# Designing a minibinder against a MarR family regulator

How can a small helical protein cover a broad, greasy surface while satisfying the polar groups scattered across it? That was the problem posed by this site on a MarR family winged helix-turn-helix transcriptional regulator from Actinomycetes. Aliphatic and aromatic side chains lay beside amides, glutamates and arginines, which are costly to bury without partners.

The target sequence: MSSRKRVGEQIADVMQELIAAAVLTNERIARSVGLNVVDFQTYGVLVRHGGPMTPGQLAQITELPSSTTTRVLDRLEAKGMVRREPDPDDRRKTWVHAVPFDHPGAGAAYASILRQMEEVNAGFTVAELETVVRYLDAVKHVR

The starting binder, of 83 residues and four helices: GLLEFFNELPIFFFAFFLYMRLLRFQARSFARRLGGDEEDDRLADRTVDAVASYSADNPGESTVDVAQRALRRFERRIRRKYG

Modelled complex:
Amino acid sequence: MSSRKRVGEQIADVMQELIAAAVLTNERIARSVGLNVVDFQTYGVLVRHGGPMTPGQLAQITELPSSTTTRVLDRLEAKGMVRREPDPDDRRKTWVHAVPFDHPGAGAAYASILRQMEEVNAGFTVAELETVVRYLDAVKHVR
Amino acid sequence: GLLEFFNELPIFFFAFFLYMRLLRFQARSFARRLGGDEEDDRLADRTVDAVASYSADNPGESTVDVAQRALRRFERRIRRKYG
Repeated sequence: MSSRKRVGEQIADVMQELIAAAVLTNERIARSVGLNVVDFQTYGVLVRHGGPMTPGQLAQITELPSSTTTRVLDRLEAKGMVRREPDPDDRRKTWVHAVPFDHPGAGAAYASILRQMEEVNAGFTVAELETVVRYLDAVKHVR
Repeated sequence: GLLEFFNELPIFFFAFFLYMRLLRFQARSFARRLGGDEEDDRLADRTVDAVASYSADNPGESTVDVAQRALRRFERRIRRKYG
């Protein structure tokens, strides 16, 4: 097996491990605020959108089943993290709004992750980090 | 606040949904390598949808553990069908 093929396979393995590790980290943080990871990360989608979304739009972006999306929204509403509002011009349409949510423990956990990432970066030269940027930028164009 | 972290760590805040897409790709690719078709793609999709729904409703279990069990079950079913 060529060195190029071997390193390519290592990159793929590490990326899969990184994504799985991020899920586990987010599960721990979500649990600390009384949420499961699906609920917490669905809230994050809504917040990052920057405006209201219909349940259908939310289900489409997350690729969650529609029945699951409804249960997630019911739980988030019960915790005061979203509110639902009927569309004034179409009573069959509902807008979901994120309600600002601030939890010091969750904030501290994500601040710690940012510091750890800064420490990792400090172990590489600028040239090495620029190579990582170039690689990731190229990969985002793959269909 | 928490809002700023959503903007600075998007991969971490959306990792669950990236993981579901990764699982879907892995399941579909496995079936196709064994000669599967569009029906097997739909089975793969339903398998991942079930992982997402189960994880949403059962917070006491690790999403990664649920996903790995479901993927192994899917792969065994495909091997029986085409192996």

Nothing was tested at the bench: all structures and effects on binding came from computation.

The binder's first helix lay against a hydrophobic patch that included the target's Val47 and Tyr110. Its phenylalanine-rich second helix ran past the target's Gln41, its third approached Val38 and Arg71, and its fourth met Val23 and Glu27. Each variant was made from the current lead, initially the starting binder, and compared with it.

## 1. Position 3

Phenylalanine in place of the binder's Leu3 was predicted to leave binding about the same. Both side chains rested against the target's Val47, so the ring apparently supplied nothing that leucine lacked. The starting binder remained the current lead.

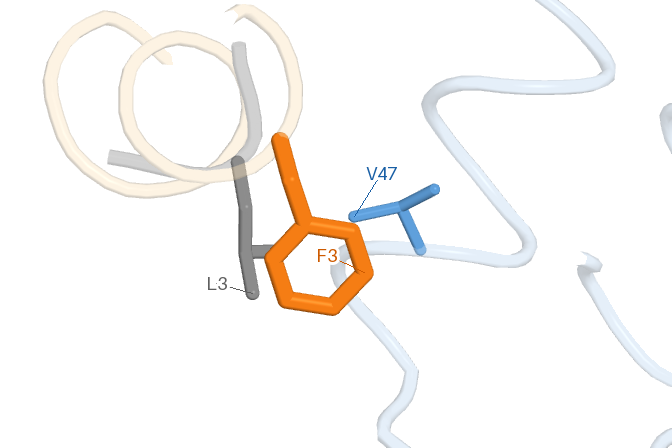
Phenylalanine in place of Leu3 beside the target's Val47, with the old side chain gray, the new one orange and target residues blue. Each close-up shows one of several predicted models, with close polar atoms joined by dashes; the text counts only contacts that most of the models share.

## 2. Position 55

With valine in place of the binder's Ser55, the modelled interface improved. In the third helix, serine had only grazed the target's Asn36 and Val38, whereas valine settled against Val38. A branched hydrocarbon probably suited this nonpolar neighbor better than a small hydroxyl did, although contacts also shifted elsewhere. This variant became the current lead.

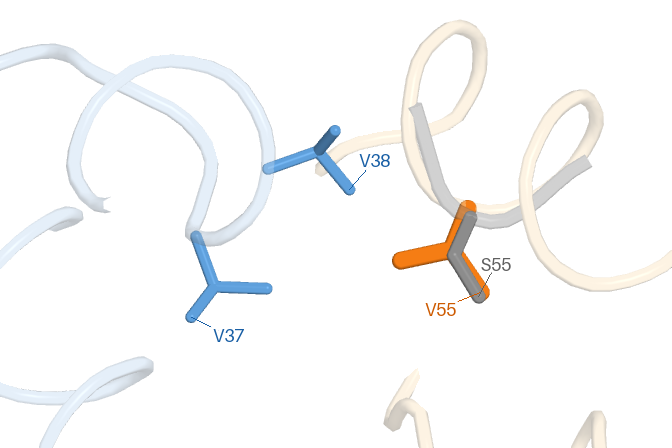
Valine in place of Ser55, with the target's Val37 and Val38.

## 3. Position 3

Phenylalanine in place of the binder's Leu3, now alongside Val55, made no appreciable difference to predicted binding. This time the ring reached the target's Tyr43 and Pro100 as well as Val47. Touching more residues did not amount to a better interface, and leucine stayed.

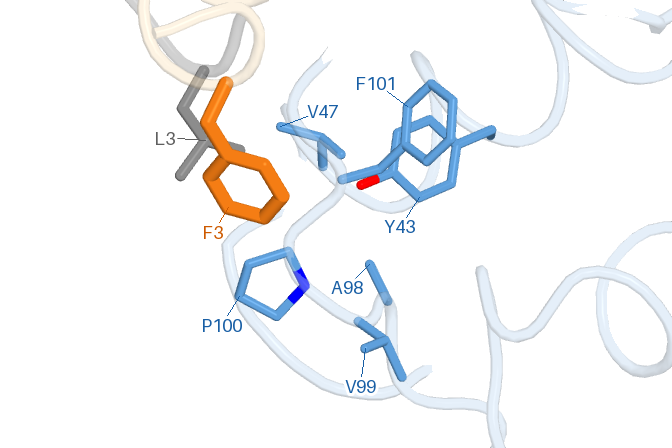
Phenylalanine in place of Leu3, with target residues including Tyr43, Val47 and Pro100.

## 4. Position 8

Arginine in place of the binder's Glu8 left the modelled interface about as good as before. Glutamate, in the first helix, had scarcely reached the target's Leu114. Arginine lay against it but formed no salt bridge, suggesting that charge mattered little here. The substitution was not kept.

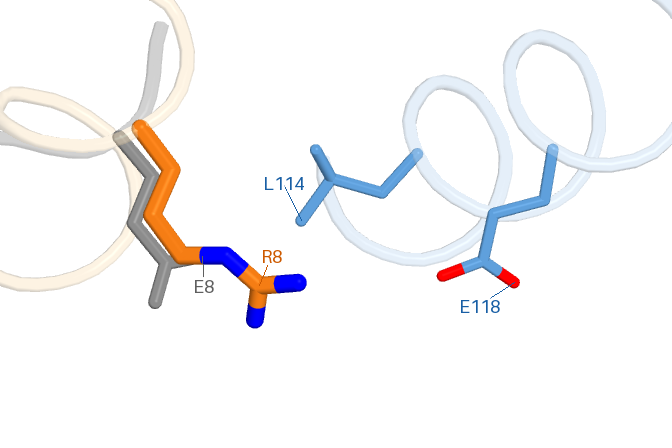
Arginine in place of Glu8, near the target's Leu114 and Glu118.

## 5. Positions 5 and 56

Alanine in place of the binder's Phe5, together with isoleucine in place of its Ala56, was predicted to boost binding. In the first helix, phenylalanine had covered the target's Gly107, Tyr110, Ala111 and Leu114, of which alanine retained only Tyr110.

In the third helix, Ala56 had touched the target's Val38 and made backbone hydrogen bonds to Asn36 and Arg75. Isoleucine gave up those bonds and leaned against both Val38 and Arg75, whose side chain offers a hydrocarbon stem. Nearby, the binder's Ala52 gained contact with the target's Val38, and the binder's Ser53 switched its hydrogen bond from the target's Thr68 to Arg71. This variant alone could not apportion the credit, and both substitutions entered the current lead.

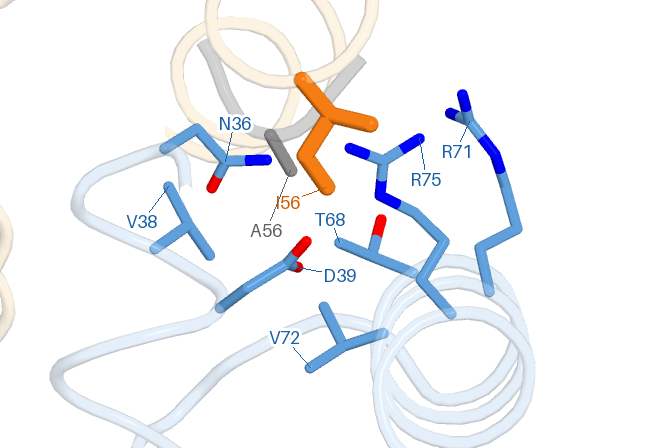
Isoleucine in place of Ala56, with target residues including Asn36, Val38, Arg71 and Arg75.

## 6. Position 56

The modelled interface deteriorated with alanine in place of the binder's Ile56. The backbone hydrogen bonds to the target's Asn36 and Arg75 returned, but the nonpolar contact with Arg75 disappeared, and the neighboring gains at binder positions 52 and 53 were undone.

Because Ala5 was still present, this reversal isolated the value of isoleucine, whose bulk seemed to be worth more than the recovered hydrogen bonds. The current lead kept Ile56.

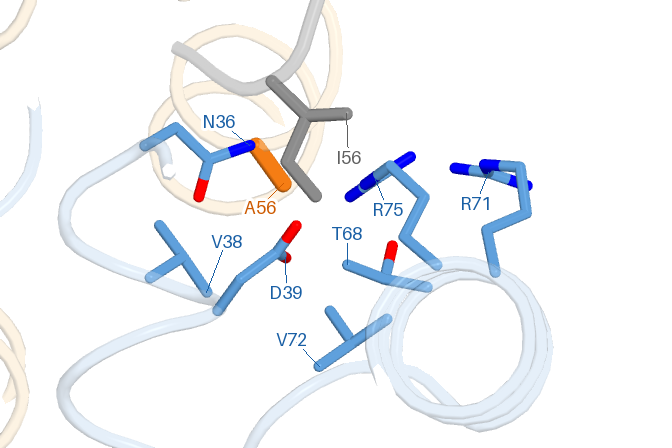
Alanine in place of Ile56, with target residues including Asn36, Val38 and Arg75.

## 7. Positions 14 and 56

Leucine in place of the binder's Phe14, combined with alanine in place of its Ile56, was predicted to diminish binding. From the second helix, phenylalanine had spanned the target's Gly44, Val45 and Arg48, while leucine merely brushed Gln41 and Val45. Position 56 made the same trade as before. Since Ala56 was unfavorable by itself, leucine could not be assigned a separate cost. Neither substitution was retained.

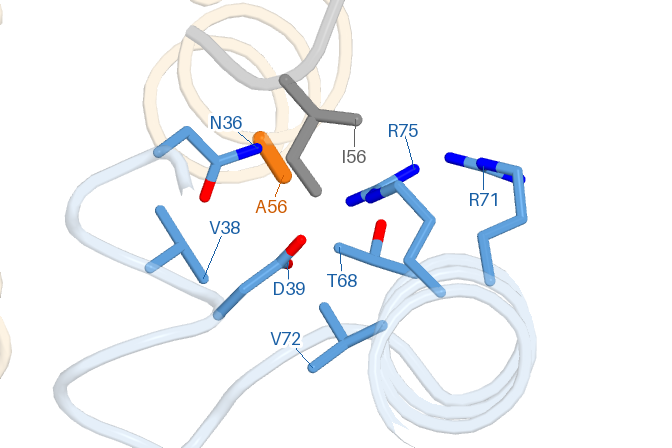
Alanine in place of Ile56, shown among the target's Asn36, Val38, Arg71 and Arg75.

## 8. Position 82

Predicted binding held roughly steady with histidine in place of the binder's Tyr82. Neither residue, at the end of the fourth helix, made lasting contact with the target. Some distant contacts lapsed without evident cost, and the current lead stood.

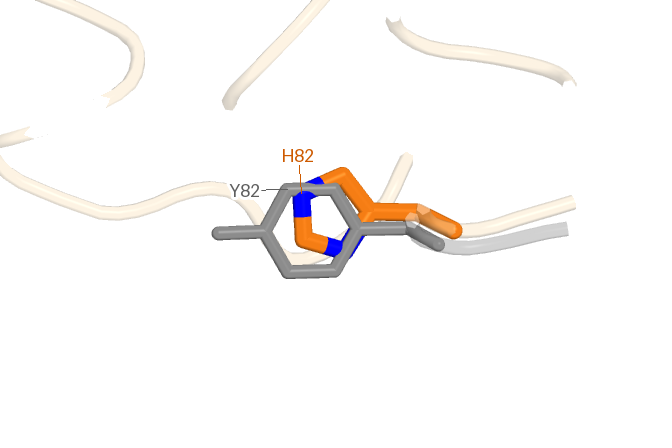
Histidine in place of Tyr82, with no target residue close enough to be drawn.

## 9. Positions 10 and 13

Methionine in place of both Pro10 and Phe13, in the binder's second helix, neither improved nor worsened the modelled interface appreciably. Met10 touched the target's Arg48, as proline had. Met13 preserved the contact with the target's Tyr110 and the backbone hydrogen bond to Gln41. The flexible chains appeared to be adequate stand-ins as a pair, but were not carried forward.

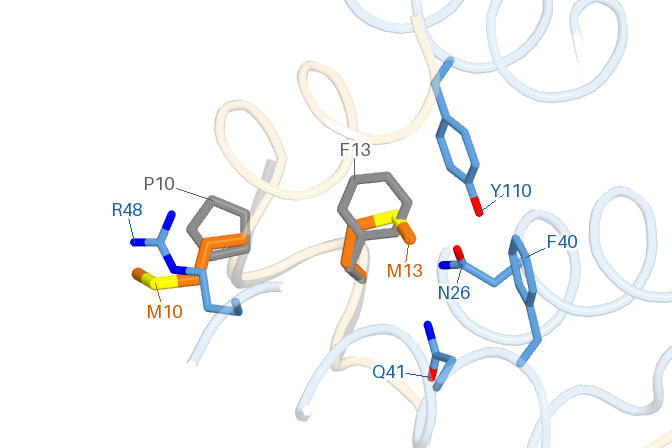
Methionine in place of Pro10 and Phe13, with target residues including Gln41, Arg48 and Tyr110.

## 10. Position 12

Leucine in place of the binder's Phe12 had little effect on predicted binding. The ring had contacted the target's Ala22, Thr25, Asn26, Tyr110 and Ile113, with a backbone hydrogen bond to Asn26. Leucine kept the Tyr110 contact and had a backbone hydrogen bond to Gln41. The contacts did not explain why so much could be shed so cheaply. Phe12 remained in the current lead.

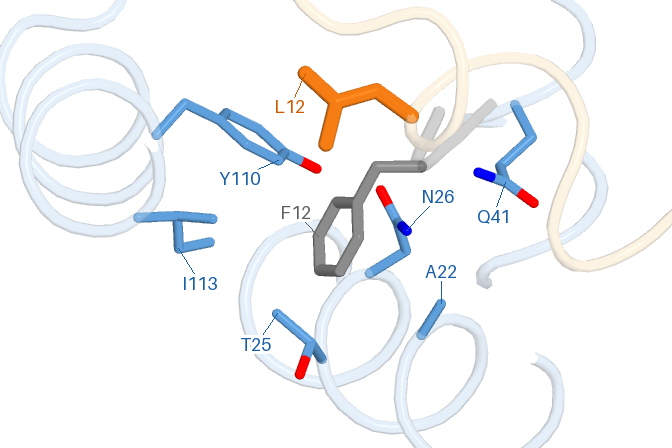
Leucine in place of Phe12, with target residues including Ala22, Asn26, Gln41, Tyr110 and Ile113.

## 11. Position 13

Histidine in place of the binder's Phe13 was predicted to boost binding. Like phenylalanine, it touched the target's Tyr110 and made a backbone hydrogen bond to Gln41, so its own contacts did not account for the gain.

Further along the helix, the binder's Phe14 exchanged the target's Gly44 and Arg48 for Ile61, and the binder's Arg21 gained a hydrogen bond to the backbone of that same isoleucine. The smaller, more polar ring may have let the helix seat differently. This variant became the current lead.

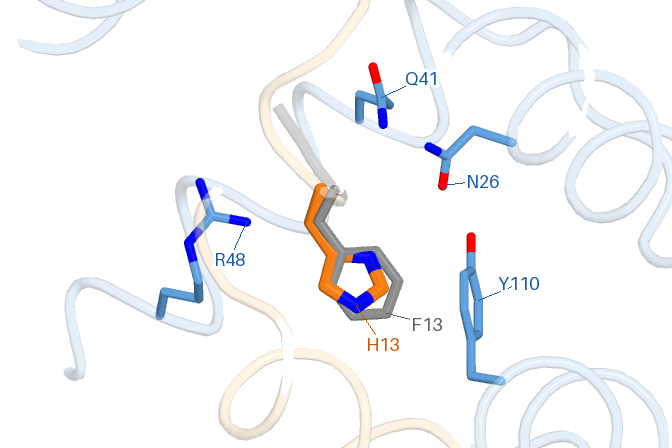
Histidine in place of Phe13, with the target's Asn26, Gln41, Arg48 and Tyr110.

## 12. Position 63

With isoleucine in place of the binder's Thr63, the modelled interface deteriorated sharply. Both residues, in the fourth helix, touched the target's Val23 and Val37 and made a backbone hydrogen bond to Glu27. Only threonine could also hydrogen-bond to Glu27 through its side chain.

Isoleucine put hydrocarbon against the glutamate, probably depriving the carboxylate of a partner while shielding it from water. Hydrogen bonds from the binder's Arg21 and Gln26 were lost too. Thr63 was retained.

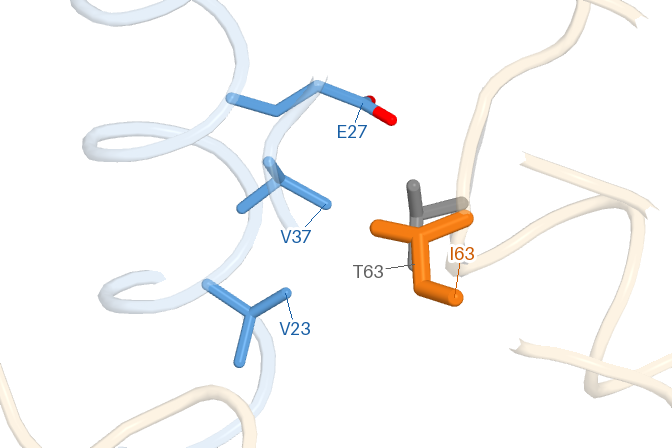
Isoleucine in place of Thr63, with the target's Val23, Glu27 and Val37.

## 13. Position 21

Threonine in place of the binder's Arg21 was predicted to diminish binding. Arginine had extended from the second helix to lie along the target's Glu63, form a salt bridge with it and hydrogen-bond to the backbone of Ile61. Threonine managed only a hydrogen bond to Glu63. Both length and positive charge were likely missed, and the current lead kept arginine.

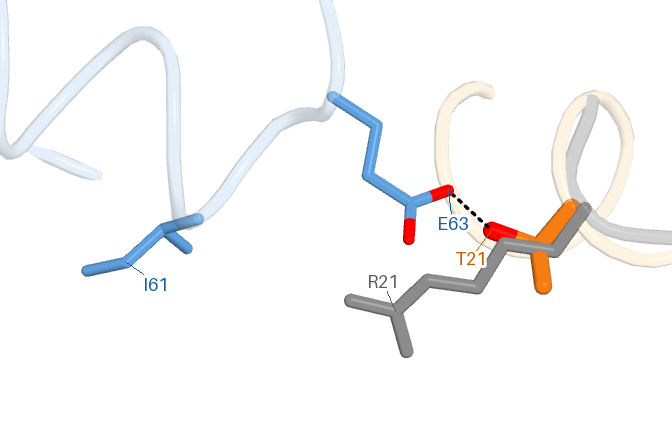
Threonine in place of Arg21, beside the target's Ile61 and Glu63.

## 14. Position 52

Phenylalanine in place of the binder's Ala52 caused the modelled interface to deteriorate. Alanine had fitted against the target's Val38, whereas the ring met Leu64 and Pro65 instead. The binder's adjacent Ser53 also lost its hydrogen bond to the target's Arg71. The extra bulk may have disturbed the fit of the third helix, so alanine stayed.

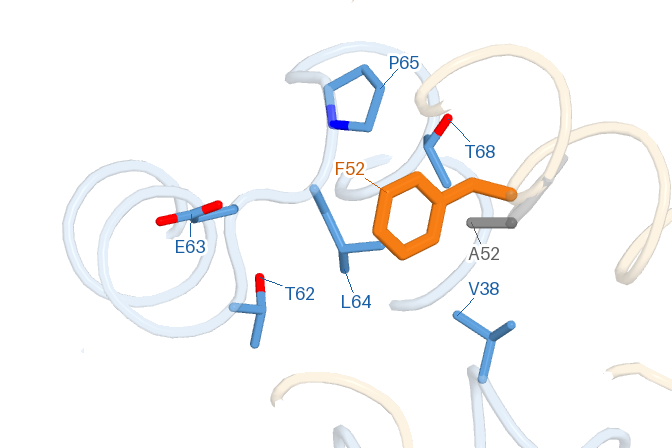
Phenylalanine in place of Ala52, with target residues including Val38, Leu64 and Pro65.

## 15. Position 17

A drop in binding was predicted for isoleucine in place of the binder's Phe17. In the second helix, the ring had sat among the target's Gln41, Thr42, Val45, Thr62 and Leu64. Isoleucine touched only Gln41 and Thr62. It gained a backbone hydrogen bond to Gln41, but the binder's Phe12 and His13 lost theirs. The shorter, branched side chain probably underfilled the pocket, and it was not adopted.

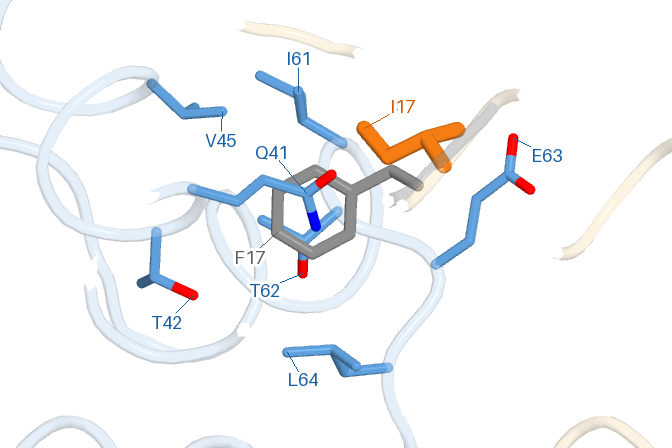
Isoleucine in place of Phe17, with target residues including Gln41, Thr42, Val45, Thr62 and Leu64.

## 16. Positions 17 and 56

When the binder carried isoleucine in place of Phe17 and alanine in place of Ile56, the modelled interface deteriorated. Position 17 again lost the target's Thr42, Val45 and Leu64, while position 56 exchanged nonpolar contact with Arg75 for backbone hydrogen bonds. Each substitution had been unfavorable alone, and combining them offered no rescue. The current lead was unchanged.

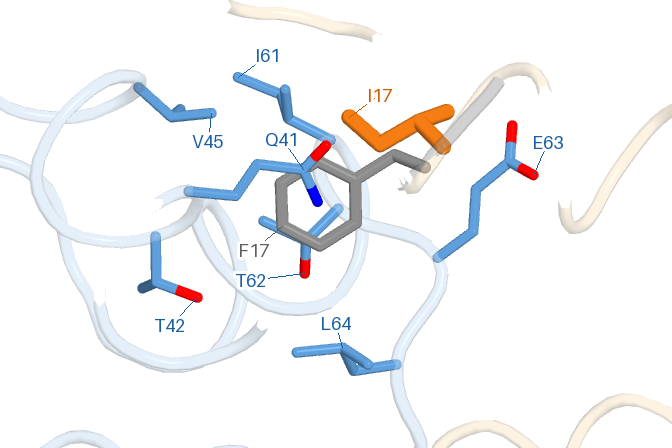
Isoleucine in place of Phe17, surrounded by the target's Gln41, Thr42, Val45, Thr62 and Leu64.

## The resulting design

The best design overall was variant 11, which carried Ala5, His13, Val55 and Ile56. It was predicted to bind far better than the starting binder, and its interface was modelled with confidence.

Its sequence: GLLEAFNELPIFHFAFFLYMRLLRFQARSFARRLGGDEEDDRLADRTVDAVASYVIDNPGESTVDVAQRALRRFERRIRRKYG

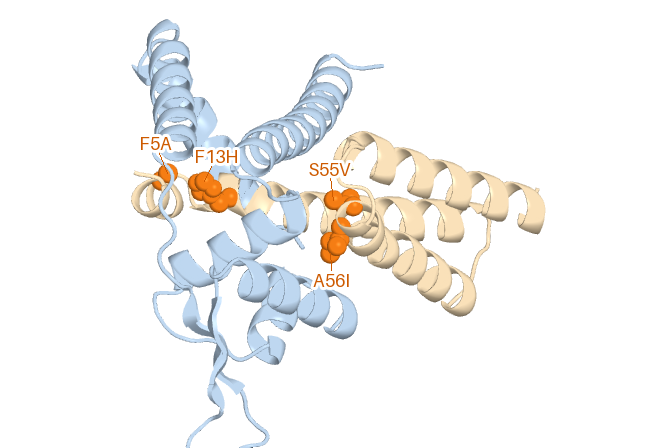
The whole final complex, with the target pale blue, the binder pale orange and the side chains that differ from the start as orange spheres.

## What the target wanted from a binder

The predictions favored nonpolar side chains sized to their surroundings. Around the target's Val38, these were valine at binder position 55, isoleucine at 56 and a small alanine at 52. The pocket lined by the target's Thr42, Val45, Thr62 and Leu64 was better served by phenylalanine than isoleucine at binder position 17. Beside the target's Tyr110 and Gln41, histidine was preferred to phenylalanine at binder position 13, for uncertain reasons.

They also favored proper partners for the target's glutamates: a threonine hydroxyl at binder position 63 for Glu27, and a long, positive arginine at binder position 21 for Glu63. Binder positions 3, 8, 12 and 82 tolerated the alternatives tried, and the separate effect of Ala5 remained unknown.

The changes to avoid, according to the predictions, were shrinking the binder's Phe17, Arg21 or Ile56, putting a bulky ring at its position 52 and, above all, replacing its hydroxyl beside the target's Glu27 with hydrocarbon.